# Mutating a helical minibinder against a bacterial pentapeptide repeat protein

The target, a bacterial pentapeptide repeat-containing protein or possibly one domain of it: MAENYSHQDMRGKDLSGKDLRGVDASYCHFEGANLEGANLSSGMLYGAYLTGANLTRARLRYVNMTYGELAGANLTDADLTGSILTGANMEGTILTGAILTDMIGYQPPEAEA

The starting binder: QTLVELAIEAVEEIMEELIENGVEDPDFEEVAKRALEIAKKRAEEEGEDFDDEDEEDLEELANMLANNANFIYEDYLRRKQ

Structure prediction before any mutation:
Amino acid sequence: MAENYSHQDMRGKDLSGKDLRGVDASYCHFEGANLEGANLSSGMLYGAYLTGANLTRARLRYVNMTYGELAGANLTDADLTGSILTGANMEGTILTGAILTDMIGYQPPEAEA
Amino acid sequence: QTLVELAIEAVEEIMEELIENGVEDPDFEEVAKRALEIAKKRAEEEGEDFDDEDEEDLEELANMLANNANFIYEDYLRRKQ
Repeated sequence: MAENYSHQDMRGKDLSGKDLRGVDASYCHFEGANLEGANLSSGMLYGAYLTGANLTRARLRYVNMTYGELAGANLTDADLTGSILTGANMEGTILTGAILTDMIGYQPPEAEA
Repeated sequence: QTLVELAIEAVEEIMEELIENGVEDPDFEEVAKRALEIAKKRAEEEGEDFDDEDEEDLEELANMLANNANFIYEDYLRRKQ
């Protein structure tokens, strides 16, 4: 059953392990939400606010996160295969162990040596 | 180009065709199916090998294209201005 969270306030909610495949979460507020192990594959996260969200081990395969706010989000061991991150804010995002295969529009934090 | 990039471009082209022909409520599942077929053919023409092991990946990609066709087209229009 596909969920519709478009423009909704899900801040701080515990959504861990939830099956959210194909979810409409465009412009949804997930700041500080727990999405650990959630399956968001094929989802609509266009313009979603994920600042500081826990996405550890989440499945984010082929997800549209265009213009998403992911600053400080924890994507440790997440699967981002084929996802769109064009224009997304990835500043301070933790990508340790994440699968980034075929990800589009990845913009790493500014790197200065 | 990756298969995902080619599929997005194909969605843009198909959506433009449908809108120009006055289709107001496209069948997004058909858009995605057509887009993926076009993308696979173009990837093969660019020398990419497909592996039938990707069946789950292709299903997830098709679902993303269908779910996001409107956002993909809106971004396309923004880039054309």

The site lies across the target's loops. The binder's helix 3 runs from the target's R59 and R61, past Y62 and I84, to M44 and Y46, while helix 1 reaches Y62, I84 and I104. Every structure and effect here comes from comparing computed models, and none is measured. Mutations are always in the binder, and each mutant is built on and compared with the current lead, initially the starting design.

## 1. D57→E, N63→H, N68→S, F71→L

D57 forms a salt bridge with target R61 and rests on Y62, and N63 grazes target S42. N68 hydrogen-bonds to target N64, while F71 lies against target S26, M44 and Y46.

With these mutations, predicted binding suffers badly, and no reliable pose emerges. Shortening the side chains at 68 and 71 may loosen that end of the interface, but the four effects cannot be separated.

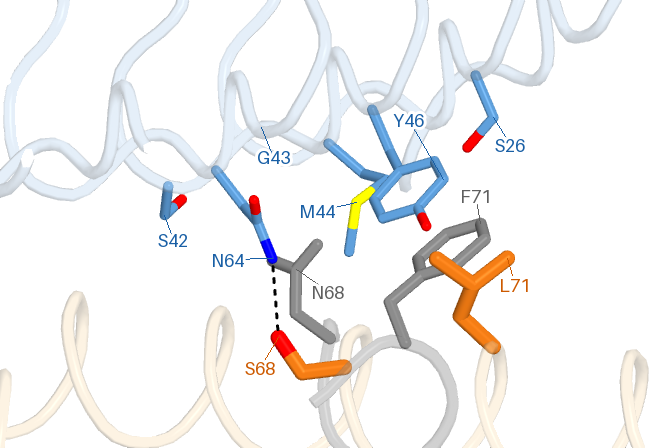
F71→L and N68→S near target S26, M44, Y46 and N64, with old side chains in gray, new ones in orange and target residues in blue. Here and below, any dashes link polar atoms that lie close in one sampled model; the text follows the consensus of the predictions, so the two can differ.

## 2. L61→V, M64→D

L61 and M64 both lean on target Y62, and M64 also reaches target I84.

In the presence of this pair, modelled binding appears greatly diminished, with no dependable placement. Valine has less reach than leucine, and aspartate would pay heavily to shed its water against a hydrophobic surface.

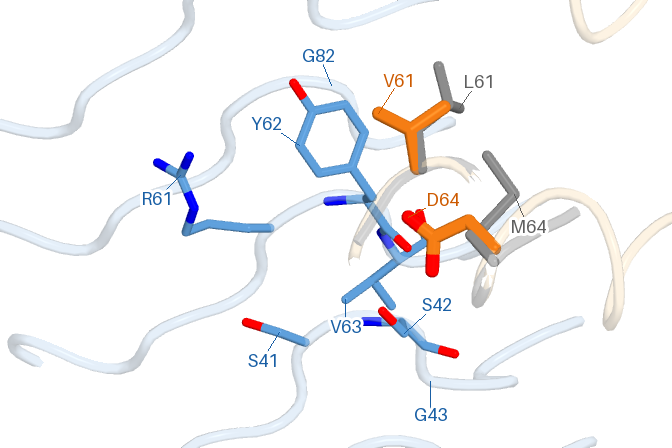
M64→D and L61→V, laid onto the earlier design's pose, near target S42, R61 and Y62.

## 3. N63→D

N63 only brushes target S42.

If we introduce aspartate, we see tighter predicted binding, and this mutant becomes the current lead. D63 touches S42 just as lightly, so the contacts do not explain the gain. Longer-range attraction to the target's arginines is one possibility.

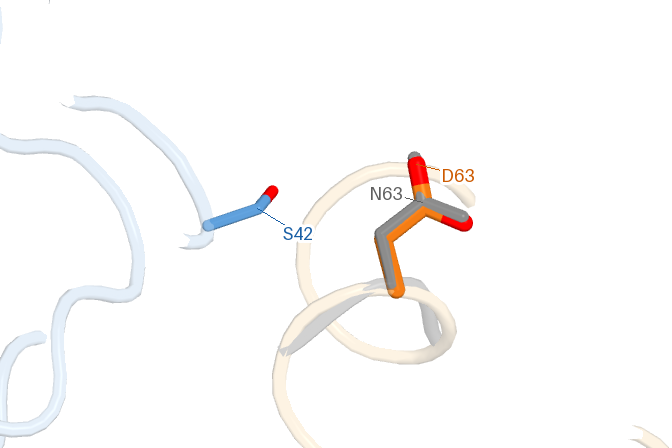
N63→D beside target S42.

## 4. D57→P, E60→V, D63→N, D75→A

D57 pairs with target R61. E60 bridges target R59 and R61, lies against Y62 and makes a backbone hydrogen bond with S42. D63 grazes target S42, and D75 hydrogen-bonds to target Y46.

Once these mutations are made, the predicted interaction is severely undermined and the pose becomes uncertain. Four negative charges disappear, and proline may also distort helix 3.

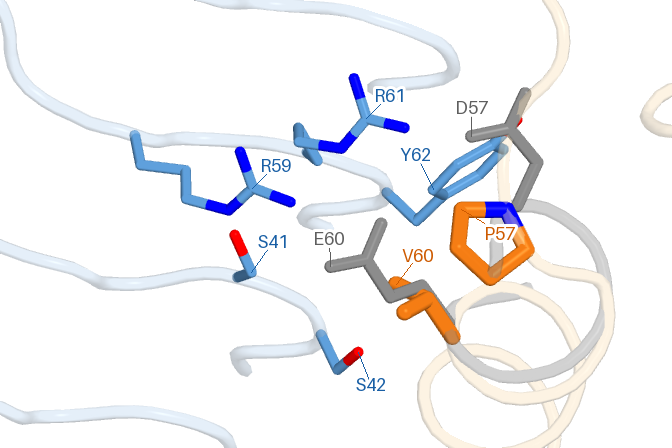
E60→V and D57→P, laid onto the earlier design's pose, near target R59, R61 and Y62.

## 5. T2→I, D57→Q, L61→M, R78→K

T2 skims target D102 and I104. D57 pairs with target R61, both D57 and L61 touch target Y62, and R78 hydrogen-bonds to target Y46.

Here predicted binding suffers. Q57 and M61 still meet Y62, but the salt bridge is gone, I2 has no steady partner, and K78 merely brushes target H7. The binder's E53 also ends up near the like-charged target D102. Lost polar contacts and repulsion could both contribute.

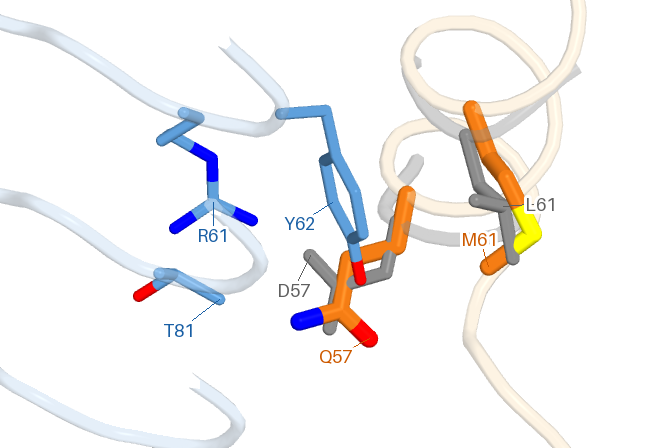
D57→Q and L61→M near target R61, Y62 and T81.

## 6. N67→K, I72→E

N67 hydrogen-bonds to the backbone of target S42 and touches M44. I72 has no regular partner.

With both in place, modelled binding appears essentially unaffected, and the current lead stays. K67 bonds to the backbone of target G22 instead and keeps M44, E72 makes no steady contact, and F71 leaves target S26. One backbone bond may simply substitute for another.

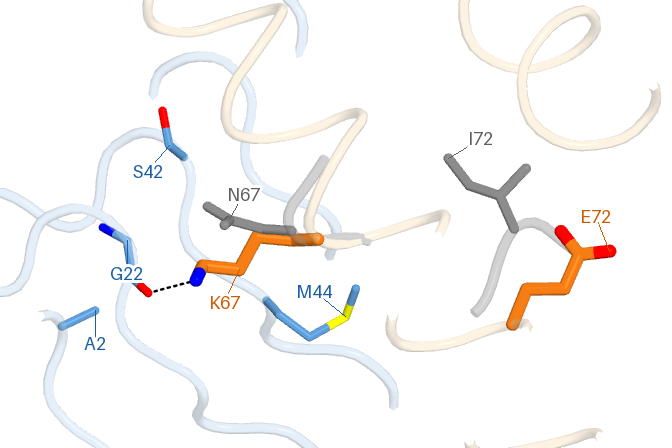
N67→K and I72→E, with target G22, S42 and M44.

## 7. D57→N, D75→E

D57 pairs with target R61 and touches Y62. D75 lies against target Y46 and hydrogen-bonds to it.

If we introduce these two, we see tighter predicted binding, and both carry forward in the current lead. N57 hydrogen-bonds to R61 and keeps Y62, while E75 only grazes target Y27. The contacts offer no clear reason for the gain, though a charge at 57 seems dispensable here.

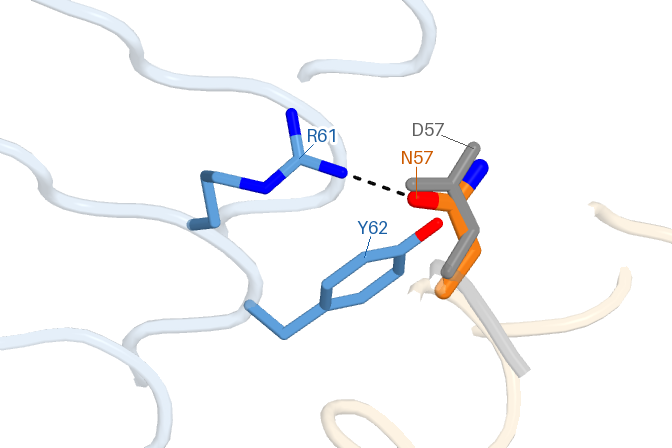
D57→N beside target R61 and Y62.

## 8. N67→K

In the current lead, N67 hydrogen-bonds to the backbones of both target G22 and S42.

Once lysine goes in, the predicted interaction is undermined. K67 holds G22 but loses S42. Unlike the exchange in mutant 6, this drops a backbone partner without gaining one, which may account for the difference.

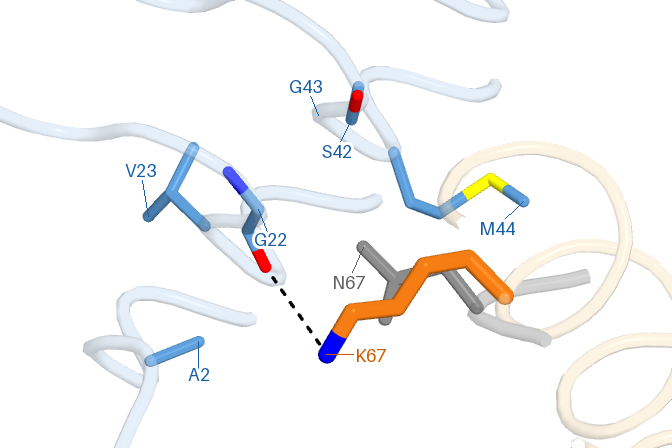
N67→K near target G22, S42 and M44.

## 9. M64→F

M64 nestles against target S42, Y62 and I84.

With phenylalanine here, predicted binding suffers greatly, and the binder finds no convincing pose. This is a lone mutation, so hydrophobicity is evidently not enough. A rigid ring probably cannot fit where the flexible methionine does.

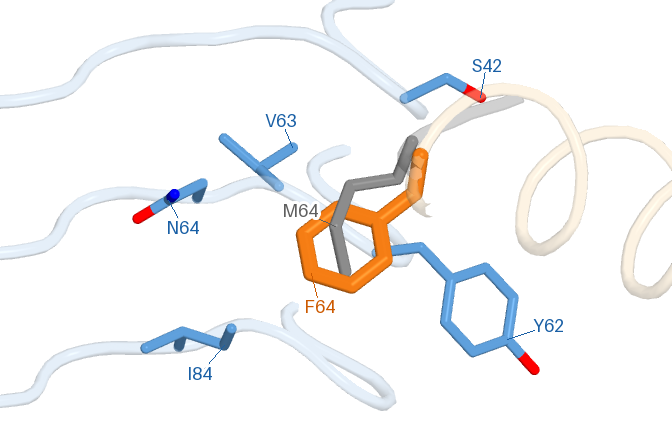
M64→F among target S42, Y62, N64 and I84.

## 10. I8→V, L18→V, E53→Y, N57→D

I8 touches target I84, while L18 and the loop residue E53 have no steady partners. N57 hydrogen-bonds to target R61 and rests on Y62.

In the presence of these four, modelled binding appears enhanced, and all pass into the current lead. Y53 lies against target Y62 and hydrogen-bonds to D102. D57 regains its salt bridge and adds a hydrogen bond to Y62. V8 keeps I84, V18 stays off the interface, and the binder's V4 picks up target G82.

Tyrosine is an appealing explanation, offering a ring to Y62 and a hydroxyl to an aspartate that glutamate would repel, but its share is not isolated.

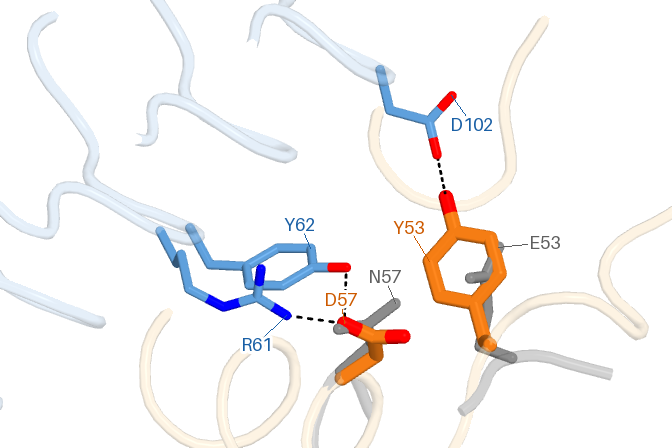
N57→D and E53→Y near target R61, Y62 and D102.

## 11. F71→Q

F71 now spans target S26, Y27, M44 and Y46.

If we introduce glutamine, we see much looser predicted binding. Q71 retains only Y46. Farther away, V4 and Y53 lose target Y62, and E60 loses its bridge to target R59. The phenyl ring probably both covers this largely hydrophobic patch and steadies the whole binder.

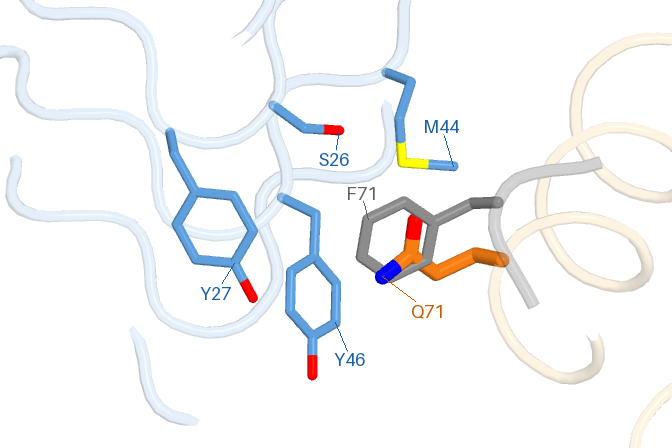
F71→Q against target S26, Y27, M44 and Y46.

## 12. E5→Q, E60→Y, L61→F, E75→L

E5 touches target I104, E60 bridges target R59 and R61, L61 leans on target Y62, and E75 grazes target Y27.

Once these are made, the predicted interaction is badly undermined. Y60 meets target R21, S41 and Y62 and keeps the S42 backbone bond, but forms neither salt bridge. F61 stays on Y62, Q5 hardly reaches I104, and L75 has no steady contact. Y53's packing and D57's hydrogen bond to Y62 vanish, as does V4's contact with target G82. Besides the lost charge pairing, two new rings may crowd Y62.

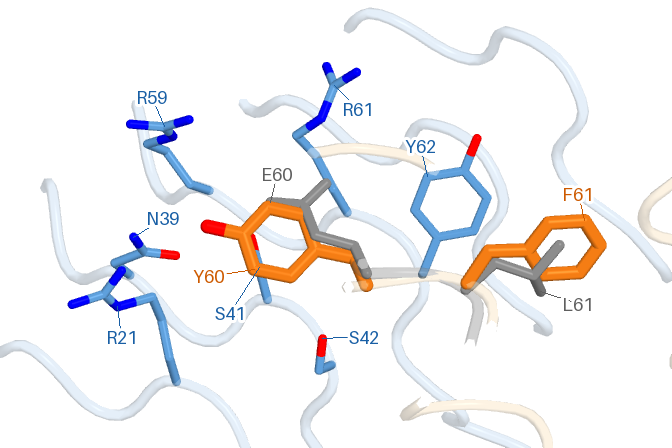
E60→Y and L61→F near target R21, S41, R59, R61 and Y62.

## 13. Y53→N, E56→I, L61→H, E75→F

Y53 engages target Y62 and D102, and E56 pairs with target R59. L61 rests on target Y62, and E75 skims target Y27.

With this set, predicted binding suffers heavily, leaving no trustworthy pose. A likely cause is removing a salt bridge while making two of Y62's partners more polar.

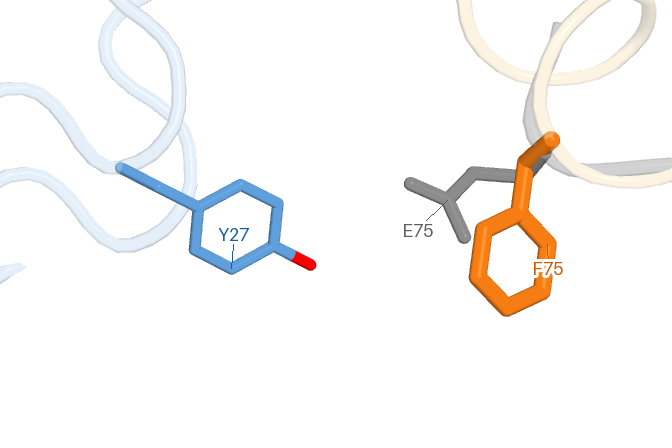
E75→F, laid onto the earlier design's pose, beside target Y27.

## 14. N68→G, F71→Y

N68 hydrogen-bonds to target N64, and F71 covers target S26, Y27, M44 and Y46.

In the presence of this pair, modelled binding appears sharply diminished. G68 loses the hydrogen bond and just brushes target M44, while Y71 keeps all but Y27. Glycine may destabilize the helix, or the added hydroxyl may fit poorly, and this mutant cannot tell us which.

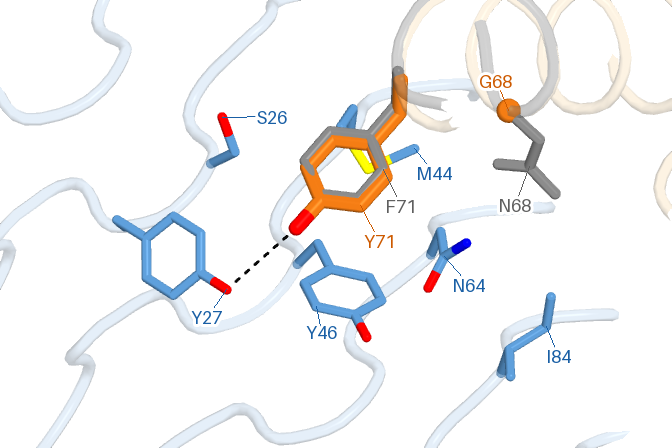
F71→Y and N68→G near target Y27, M44, Y46 and N64.

## 15. Y53→I, E56→Q, M64→V, F71→M

Y53 contacts target Y62 and D102, E56 pairs with target R59, M64 spans target Y62 and I84, and F71 covers the patch around target M44.

If we introduce all four, we see far looser predicted binding and no credible pose. Two rings, a charge and methionine's reach at 64 go together, probably weakening the interface along its length.

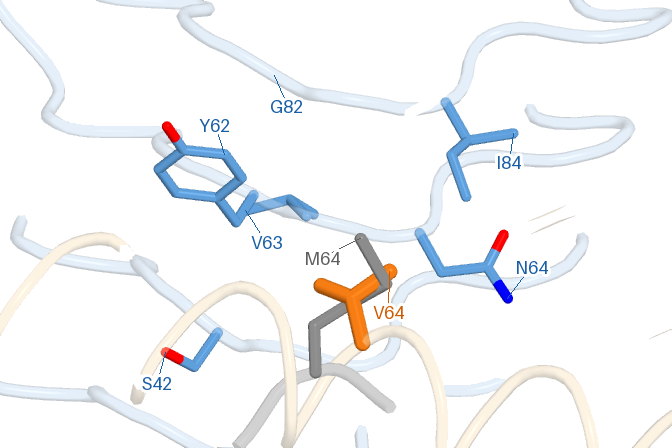
M64→V near target S42, Y62 and I84.

## 16. N67→K

In the current lead, N67 bonds only to the backbone of target S42.

Once lysine is in, the predicted interaction is roughly preserved, and the mutation is not kept. K67 bonds to the backbone of target G22 and touches M44. As in mutant 6, one backbone partner replaces another, which suggests an even trade.

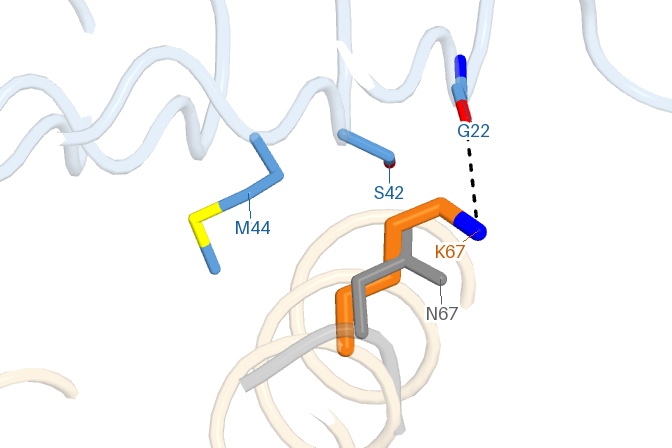
N67→K with target G22, S42 and M44.

## 17. D25→E, R34→E

Neither D25, in a loop, nor R34, on helix 2, has a steady target contact.

With these mutations, predicted binding is about the same, and the current lead stands. Both glutamates stay off the interface, although V4 slips from target G82. Extra negative charge away from the site seems to buy nothing.

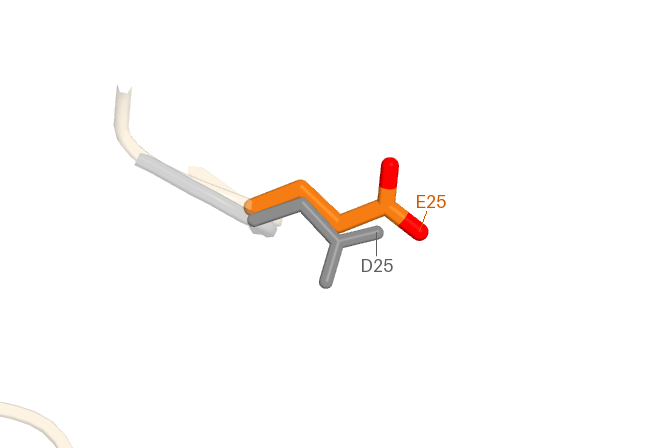
D25→E, with no target residue close enough to be drawn.

## 18. V4→A, D57→S, E60→I, F71→W

V4 touches target Y62, G82 and I104. D57 and E60 supply salt bridges to target R61, with E60 also reaching R59, and F71 sits on target S26, Y27, M44 and Y46.

In the presence of these four, modelled binding appears much diminished. A4 keeps only Y62. S57 hydrogen-bonds to R61 and I60 lies against it, but neither pairs charges. W71 gains a hydrogen bond to S26 and loses Y27, while M64 shifts from target I84 to S42. The new bonds apparently cannot repay the lost salt bridges and packing.

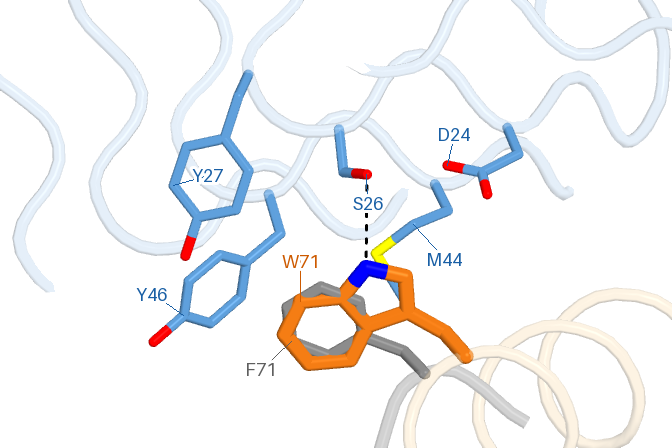
F71→W near target S26, Y27, M44 and Y46.

## 19. M64→E, F71→R

M64 rests on target Y62 and I84, and F71 on the patch around target M44 and Y46.

If we introduce these charges, we see far looser predicted binding, with no settled pose. Both would face largely nonpolar surfaces, where burying a charge is probably costly.

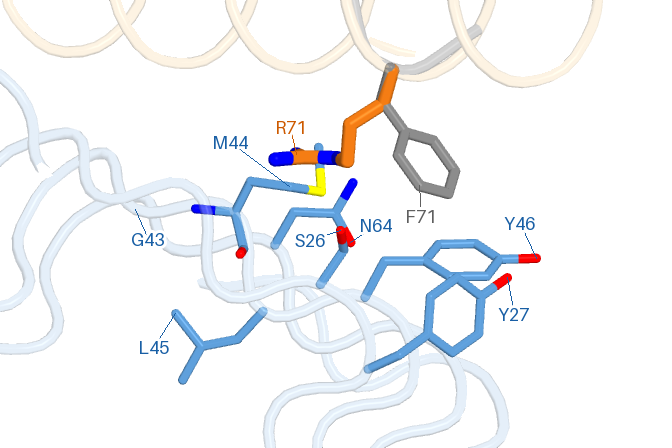
F71→R, laid onto the earlier design's pose, near target S26, Y27, M44 and Y46.

## What this target wants from a binder

The best design is mutant 10, whose sequence is: QTLVELAVEAVEEIMEEVIENGVEDPDFEEVAKRALEIAKKRAEEEGEDFDDYDEEDLEELADMLANNANFIYEEYLRRKQ

It differs from the start by I8→V, L18→V, E53→Y, N63→D and D75→E, position 57 having returned to aspartate. Its predicted binding is far better than the starting design's, and its interface is modelled with confidence.

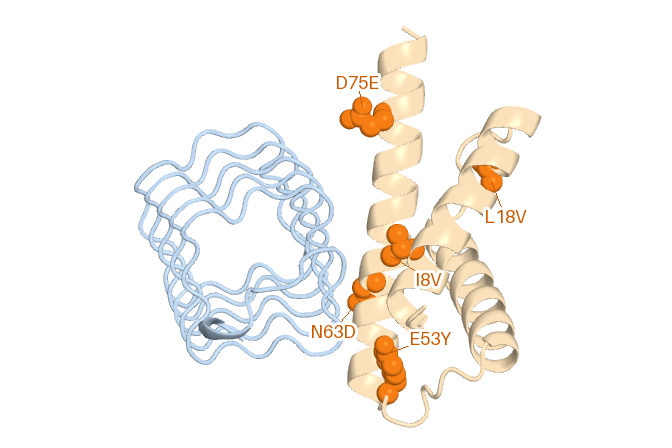
The whole final complex, with the target in pale blue, the binder in pale orange and side chains that differ from the start as orange spheres.

The predictions favor two hydrophobic anchors on helix 3: a flexible methionine at 64 against target Y62 and I84, and phenylalanine at 71 across target S26, Y27, M44 and Y46. Single mutations support both, as well as aspartate over asparagine at 63.

Other preferences are less certain because they come from combined mutations. The models favor acids at 56 and 60 facing target R59 and R61, aspartate or asparagine at 57, leucine at 61 against target Y62, and tyrosine at 53 reaching target Y62 and D102. On helix 1, V4, E5 and V8 cover target G82, I84 and I104. Asparagines at 67 and 68 supply hydrogen bonds to the target's S42 backbone and N64, and lysine at 67 is at best neutral.

The predictions argue against charges at either anchor, a rigid ring at 64, glutamine at 71 and loss of the acid at 60. Proline or glycine in helix 3 also looks risky, though neither is tested alone.